The nanobody covers a patch of loops on its target, a reactive intermediate/imine deaminase from Actinomycetes. One stretch near the target's N-terminus and another further along the chain form a surface rich in proline, alanine, glycine and threonine, dotted with aspartates.

Target sequence: MPRQQISTDLAPSPAGPYSQAIAANGFLYTAGQTPHDPATGDTIGTTIEEQTAQTMKNLAAVLGAHGLNFSHVVKATVHLHHPGRDFAGFNAAYAEFVEAPYPARTTVGSFLGDFLVEIDVVAAIP

Starting nanobody sequence: EVQLVESGGGLVQPGGSLRLSCAASGFTLNIYTGIGWVRRAPGKGEELVARTLAGGADTYYADSVKGRFTISADISKNTAYLQMNSLRVEDTAVYYCARLRKKRHDDFSFDIWGQGTLVTVSS

Backbone model:
């Protein structure tokens, strides 16, 4: 089964031996996207709302590199650095990018260091 | 205020070694941060000596230094390094640390520069 690497300058470059996304078997699988500036690597925003917005923007860039958008997403996996504190603010910002029917979603706490949110998605390719 | 501050330059004999440091302040190095070392010898233009992402990906060396210089970063210390071995008189220059800013066209520029540290290789 051929895998197709997805790459775009509009999302942060891979910082290790991974791809921004891989398309295979009718699905596109993204790496975890973070609230980092594609140009500089700086964390964008200080609040969960700002950082979620940048993370979703980076995901949109990766999806868009394969002609997709959030309406194609079937699964999202969300890591929050402060899940108790930030769950509500995360949901509010995330909701601005998705529409019903919503992706299946896992939201968990993880140590992320100096940023608040990391998200990967799986999208169905039409 | 964002800064990069170089240190470790000096006078060294041919064949010797120096380690340059580049301490960042006002921003945090992370695995996505691109750092480069650029040198300027008297009467010459700028030469990109080495660059890397601070996490170690996408490392590049100029042909003139390949095999002799090593770029690295220690994110926990917010500092990048250039280890310079087997130094030659031709390596005499002011060495600048700089942060990469990637352009939309797979080009980059530098948006934060250090003040430079002088390396003199002389017998």
């Amino acid at each position: 089964m051929p895998r197709q690497q997805i790459s775009t300058d509009l999302a942060p470059s891979p910082a290790g031996p991974y791809s921004q996304a891989i398309a295979a078997n009718g699905f596109l699988y993204t790496a975890g996207q973070t609230p980092h500036d594609p140009a500089t690597g700086d964390t964008i925003g200080t609040t969960i709302e700002e950082q979620t917005a940048q993370t979703m923007k980076n995901l949109a860039a990766v999806l868009g590199a394969h002609g997709l958008n959030f309406s194609h997403v079937v699964k999202a996996t969300v890591h929050l650095h402060h899940p108790g504190r930030d769950f509500a603010g995360f949901n509010a910002a995330y909701a601005e990018f998705v529409e019903a029917p919503y992706p299946a979603r896992t939201t968990v706490g993880s140590f992320l260091g100096d940023f608040l949110v990391e998200i990967d998605v799986v999208a169905a390719i039409p | 205020e964002v800064q990069l501050v170089e240190s470790g330059g000096g006078l060294v004999q041919p064949g010797g070694s120096l380690r340059l440091s580049c301490a960042a302040s006002g921003f945090t190095l992370n695995i996505y941060t691109g750092i480069g070392w650029v040198r300027r010898a008297p009467g010459k233009g700028e030469e990109l000596v080495a660059r890397t992402l601070a996490g170690g990906a996408d490392t590049y060396y100029a042909d003139s230094v390949k095999g002799r210089f090593t770029i690295s970063a220690d994110i926990s210390k917010n500092t990048a390094y250039l280890q310079m071995n087997s130094l030659r008189v031709e390596d005499t220059a002011v060495y600048y640390c700089a942060r990469l800013r990637k352009k939309r066209h797979d080009d980059f520029s530098f948006d934060i520069w250090g003040q430079g540290t002088l390396v003199t290789v002389s017998s």

All structures and binding effects described here are computed, and none has been measured. Residues are numbered sequentially along each chain, not by an antibody scheme. Each mutant is built on and compared with the reference, the best design so far, which is initially the starting nanobody.

Binder K102, in CDR3, forms a salt bridge with target D9, a hydrogen bond to S13 and a backbone hydrogen bond with A39. What does K102Y do?

Result: Predicted binding is greatly reduced, and the mutant has no reliable placement on the target. A rigid, neutral ring probably cannot replace a flexible, positive side chain beside the aspartate. K102 stays.

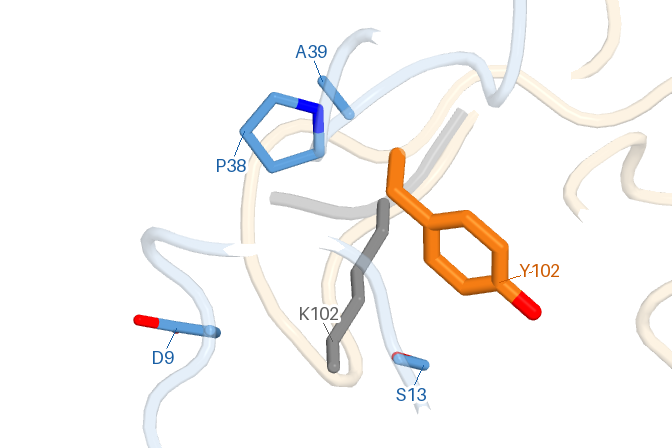
K102Y with target D9, S13, P38 and A39, showing the old side chain in gray, the new in orange and target residues in blue. These views use one predicted model apiece and draw its polar contacts as dashes; the text follows the consensus of the predictions, so the two can differ.

Binder I31, in CDR1, rests against target A15. How does I31W fare?

Result: Predicted binding is essentially unchanged, so the reference stands. The tryptophan only grazes A15, while binder K102 gains a hydrogen bond to the backbone of target D9. The larger ring seems to find little extra surface to cover.

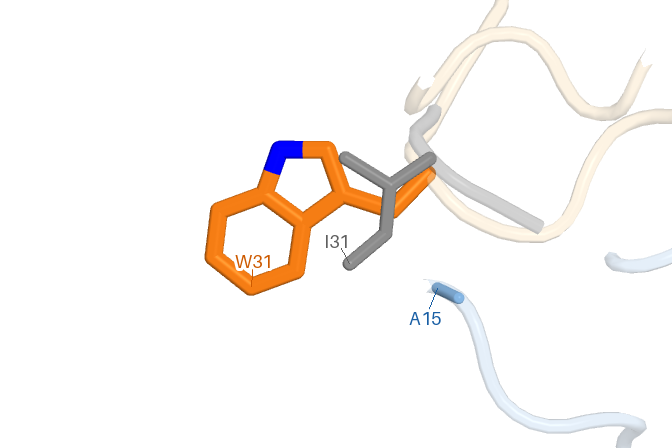
I31W beside target A15.

Binder Y32, also in CDR1, lies against target P12, A15 and H36. What follows from Y32T?

Result: The mutation is predicted to impair binding severely and is dropped. No dependable complex emerges. Threonine is probably too short to span both target stretches as tyrosine does.

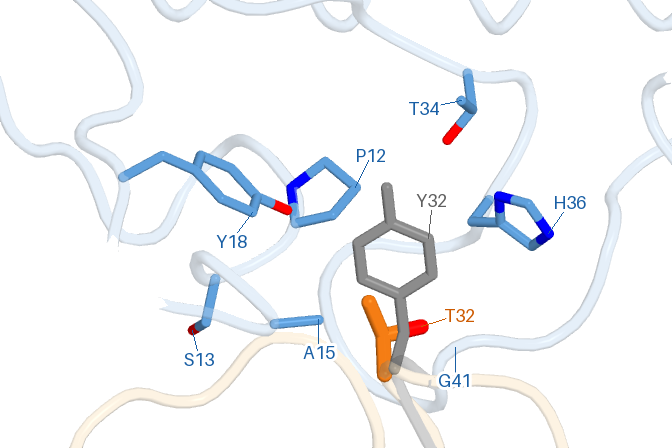
Y32T overlaid on the reference pose, with target residues including P12, A15 and H36.

Binder L53, in CDR2, touches target A15, while binder D106, in CDR3, has no consistent partner. What happens with L53A and D106N together?

Result: Predicted affinity is far lower, the binding geometry is uncertain, and neither mutation is kept. Losing leucine's nonpolar contact may matter, but the two effects cannot be separated.

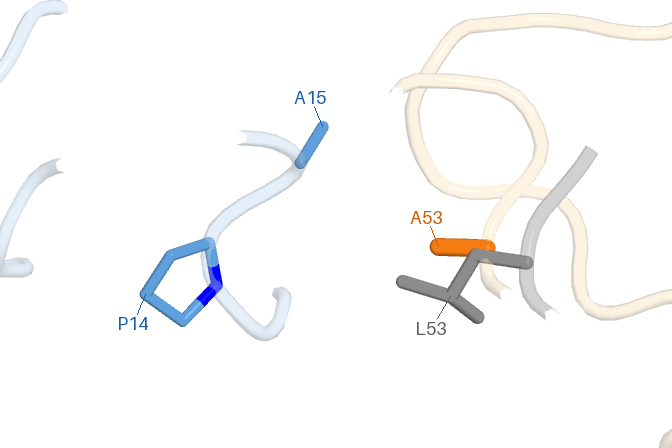
L53A near target P14 and A15.

Binder Y32 meets target P12, A15 and H36, and binder L100, in CDR3, brushes target A39 and T40. How does Y32F with L100T compare?

Result: Predicted binding is sharply reduced, with no trustworthy arrangement of the partners, and the reference holds. Phenylalanine preserves the ring, so the cause could be the missing hydroxyl, an effect of L100T on the shape of CDR3, or both.

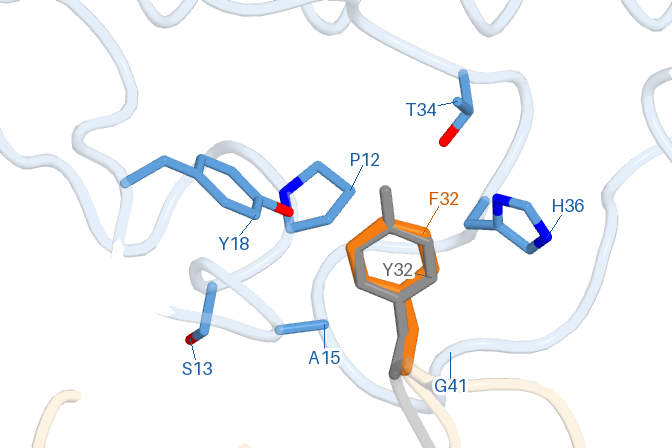
Y32F among target residues including P12, A15, Y18 and H36.

Binder R101, in CDR3, leans on target A39 and T40. What is the effect of R101S?

Result: Predicted affinity is much lower, and the mutant cannot be positioned with confidence. R101 stays. It has no salt bridge to the target, so its value may lie in the contact surface of its long side chain, which serine lacks.

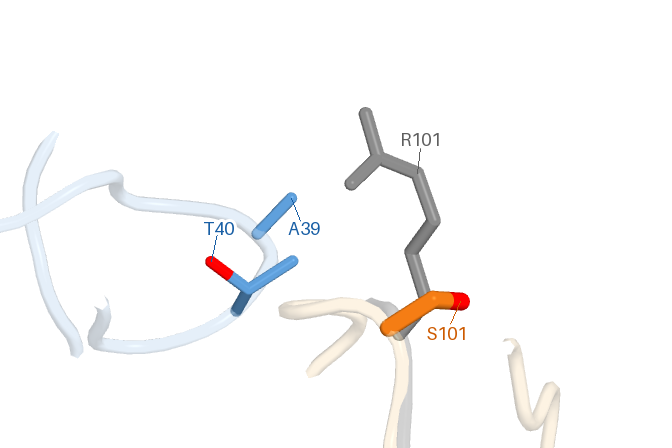
R101S overlaid on the reference pose, beside target A39 and T40.

Binder K102 engages target D9, S13 and A39, whereas binder S109, also in CDR3, makes no regular contact. What do K102R and S109R do together?

Result: The pair is predicted to impair binding greatly and is set aside. Arginine preserves the charge at 102, and without a credible complex the contacts cannot tell which mutation is responsible.

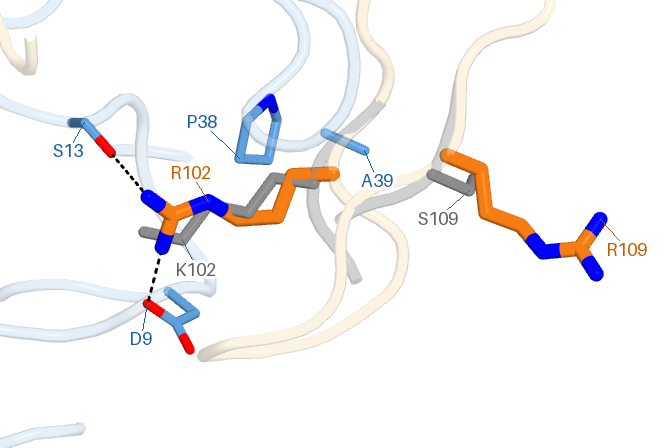
K102R and S109R, with target D9, S13, P38 and A39.

Y32L puts a branched, nonpolar side chain where the binder's tyrosine contacts target P12, A15 and H36. How does this mutant fare?

Result: Predicted binding is strongly reduced, no clear binding mode appears, and Y32 is retained. Hydrophobicity alone seems insufficient here, and tyrosine's reach, flat ring or hydroxyl may be needed.

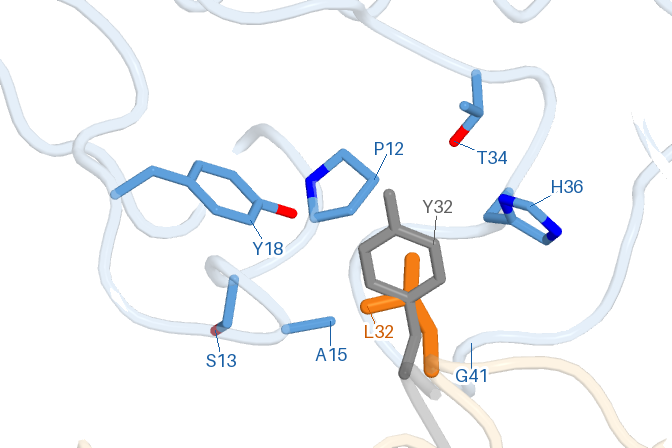
Y32L among target residues including P12, A15 and H36.

Binder Y32 sits against target P12, A15 and H36, and binder R101 against target A39 and T40. What comes of combining Y32S and R101V?

Result: Predicted affinity is far lower and the placement is unresolved, so both are discarded. This fits the earlier single mutants that shorten either side chain, although each mutation's share is unknown.

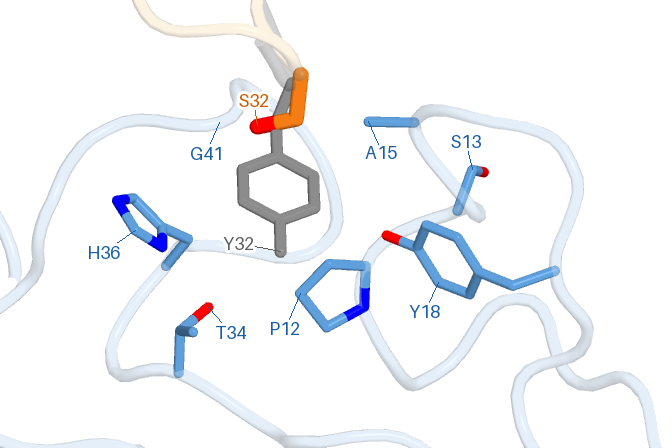
Y32S overlaid on the reference pose, with target residues including P12, A15 and H36.

Binder G55, in CDR2, has no persistent contact with the target. What does G55S do?

Result: Predicted binding is improved, and this mutant becomes the reference. S55 touches target A15 and hydrogen bonds to its backbone. Alanine's side chain offers no polar partner, so a small polar residue that reaches the main chain probably suits this spot.

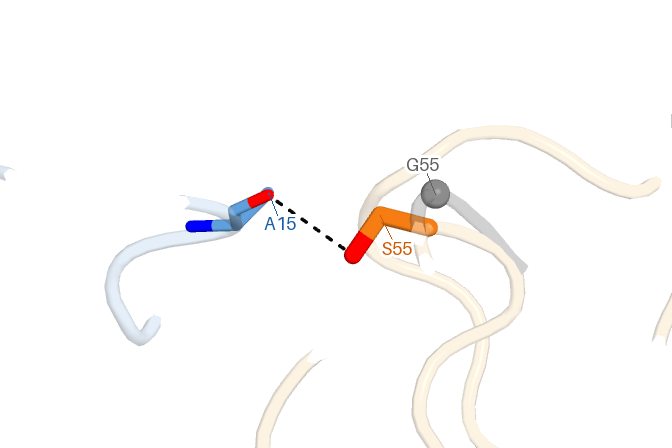
G55S beside target A15.

Binder K102 now hydrogen bonds to target S13 and the backbones of D9, A11, P38 and A39, while binder L100 skims target A39 and T40. What happens with L100Q and K102V?

Result: Predicted binding is greatly reduced, with no convincing complex, and the G55S reference remains. Valine's side chain cannot donate hydrogen bonds, a likely cause, though L100Q may contribute.

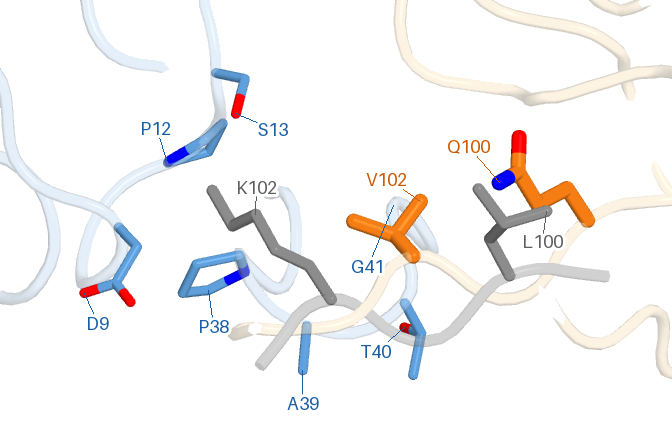
K102V and L100Q, with target residues including D9, S13, A39 and T40.

Binder R99, in CDR3, lies against target T40 and forms a salt bridge with D42. How does R99Q compare?

Result: Predicted affinity is lower, so R99 stays. Glutamine hydrogen bonds to target D42, and binder Y32 gains contact with target G41. These apparently do not make up for the lost charge pairing and T40 contact.

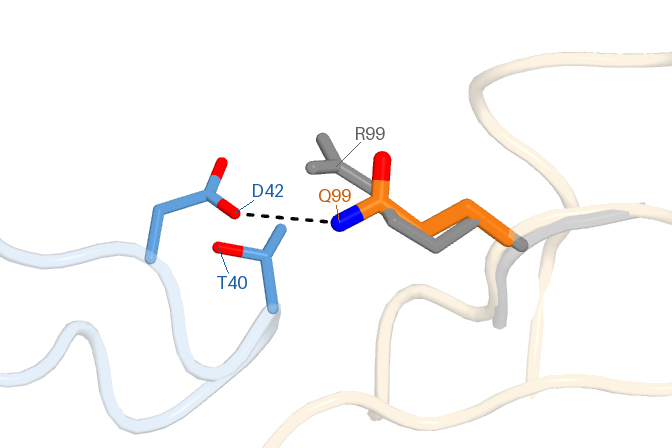
R99Q with target T40 and D42.

Binder D58, in CDR2, lightly contacts target S13 and P14, while binder K102 bonds to target S13 and the surrounding backbone. What do D58N and K102R do together?

Result: The pair is predicted to improve binding, and both mutations join G55S in the reference. N58 keeps the same faint contacts. R102 retains lysine's hydrogen bond partners and adds a salt bridge with target D9 and packing against S13. This mutant alone cannot assign the credit.

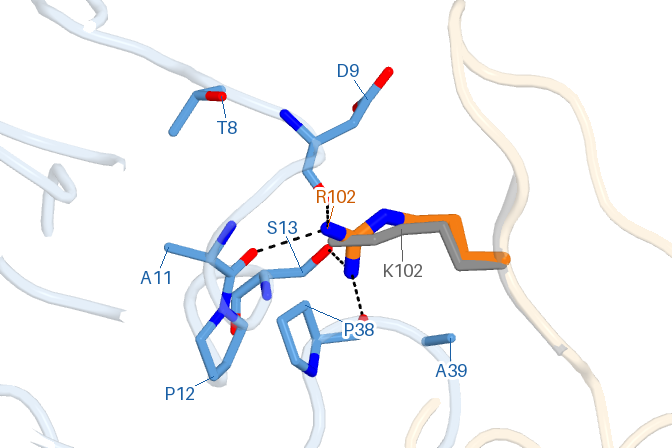
K102R among target residues including D9, A11, S13, P38 and A39.

Binder R102 pairs with the charge of target D9, presses against S13 and bonds to nearby backbone. What is the effect of R102K, with N58 left in place?

Result: Predicted affinity is higher, making this mutant the reference. Lysine keeps the hydrogen bond partners but loses the salt bridge and S13 packing, so the contacts do not explain the gain. Only D58N now distinguishes this design from the G55S mutant, which isolates it as favorable. Removing a negative charge may help near a surface bearing aspartates.

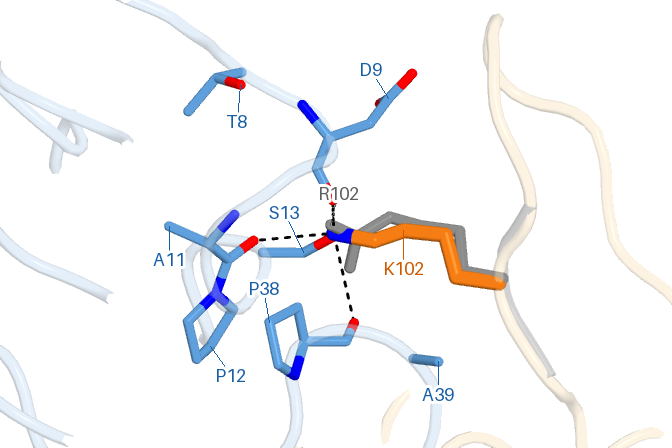
R102K among target residues including D9, A11, S13, P38 and A39.

Binder N58 is just within reach of target S13 and P14, and binder R99 contacts target T40 and pairs with D42. What follows from N58V with R99Y?

Result: Predicted binding is severely reduced, the bound orientation is in doubt, and neither mutation is kept. Losing the salt bridge is a plausible cause, in line with R99Q, but tyrosine's bulk or N58V could also matter.

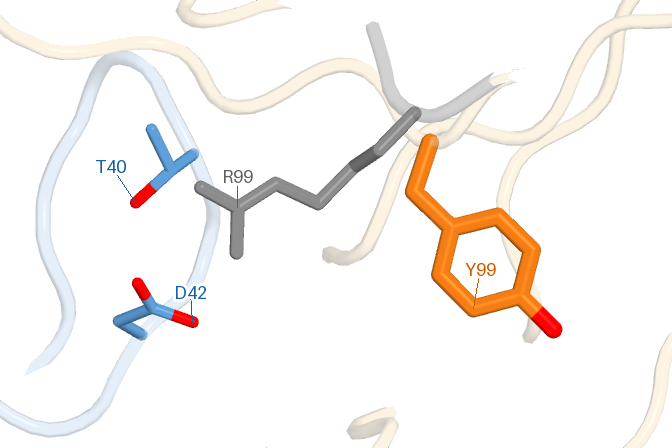
R99Y overlaid on the reference pose, beside target T40 and D42.

The best design overall is the starting nanobody with G55S and D58N. Its predicted binding is greatly improved over the start, and its interface is modelled with moderate confidence.

Final sequence: EVQLVESGGGLVQPGGSLRLSCAASGFTLNIYTGIGWVRRAPGKGEELVARTLASGANTYYADSVKGRFTISADISKNTAYLQMNSLRVEDTAVYYCARLRKKRHDDFSFDIWGQGTLVTVSS

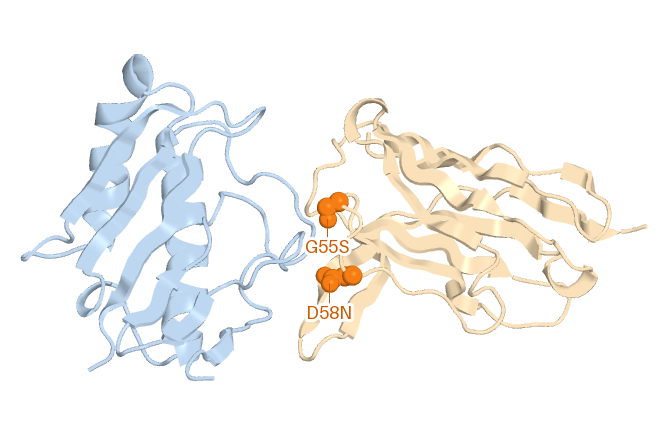
The final complex, with the target in pale blue, the binder in pale orange and the side chains introduced by G55S and D58N as orange spheres.

Against this target, the predictions favor long, positive CDR3 side chains: R99 to pair with target D42, R101 to cover target A39 and T40, and K102 to hydrogen bond to target S13 and the backbone of both stretches. Arginine can serve at 102, but lysine is preferred in the direct comparison. In CDR1 they favor tyrosine at 32, across target P12, A15 and H36, while position 31 accepts isoleucine or tryptophan. In CDR2 they favor a small hydrogen-bonding serine at 55, facing target A15, and neutral asparagine over aspartate at 58.

The predictions argue against shortening binder Y32 or R101 and against removing the positive charge at 99 or 102. Mutations at binder 53, 100, 106 and 109 appear only in unfavorable pairs, so their individual effects remain open.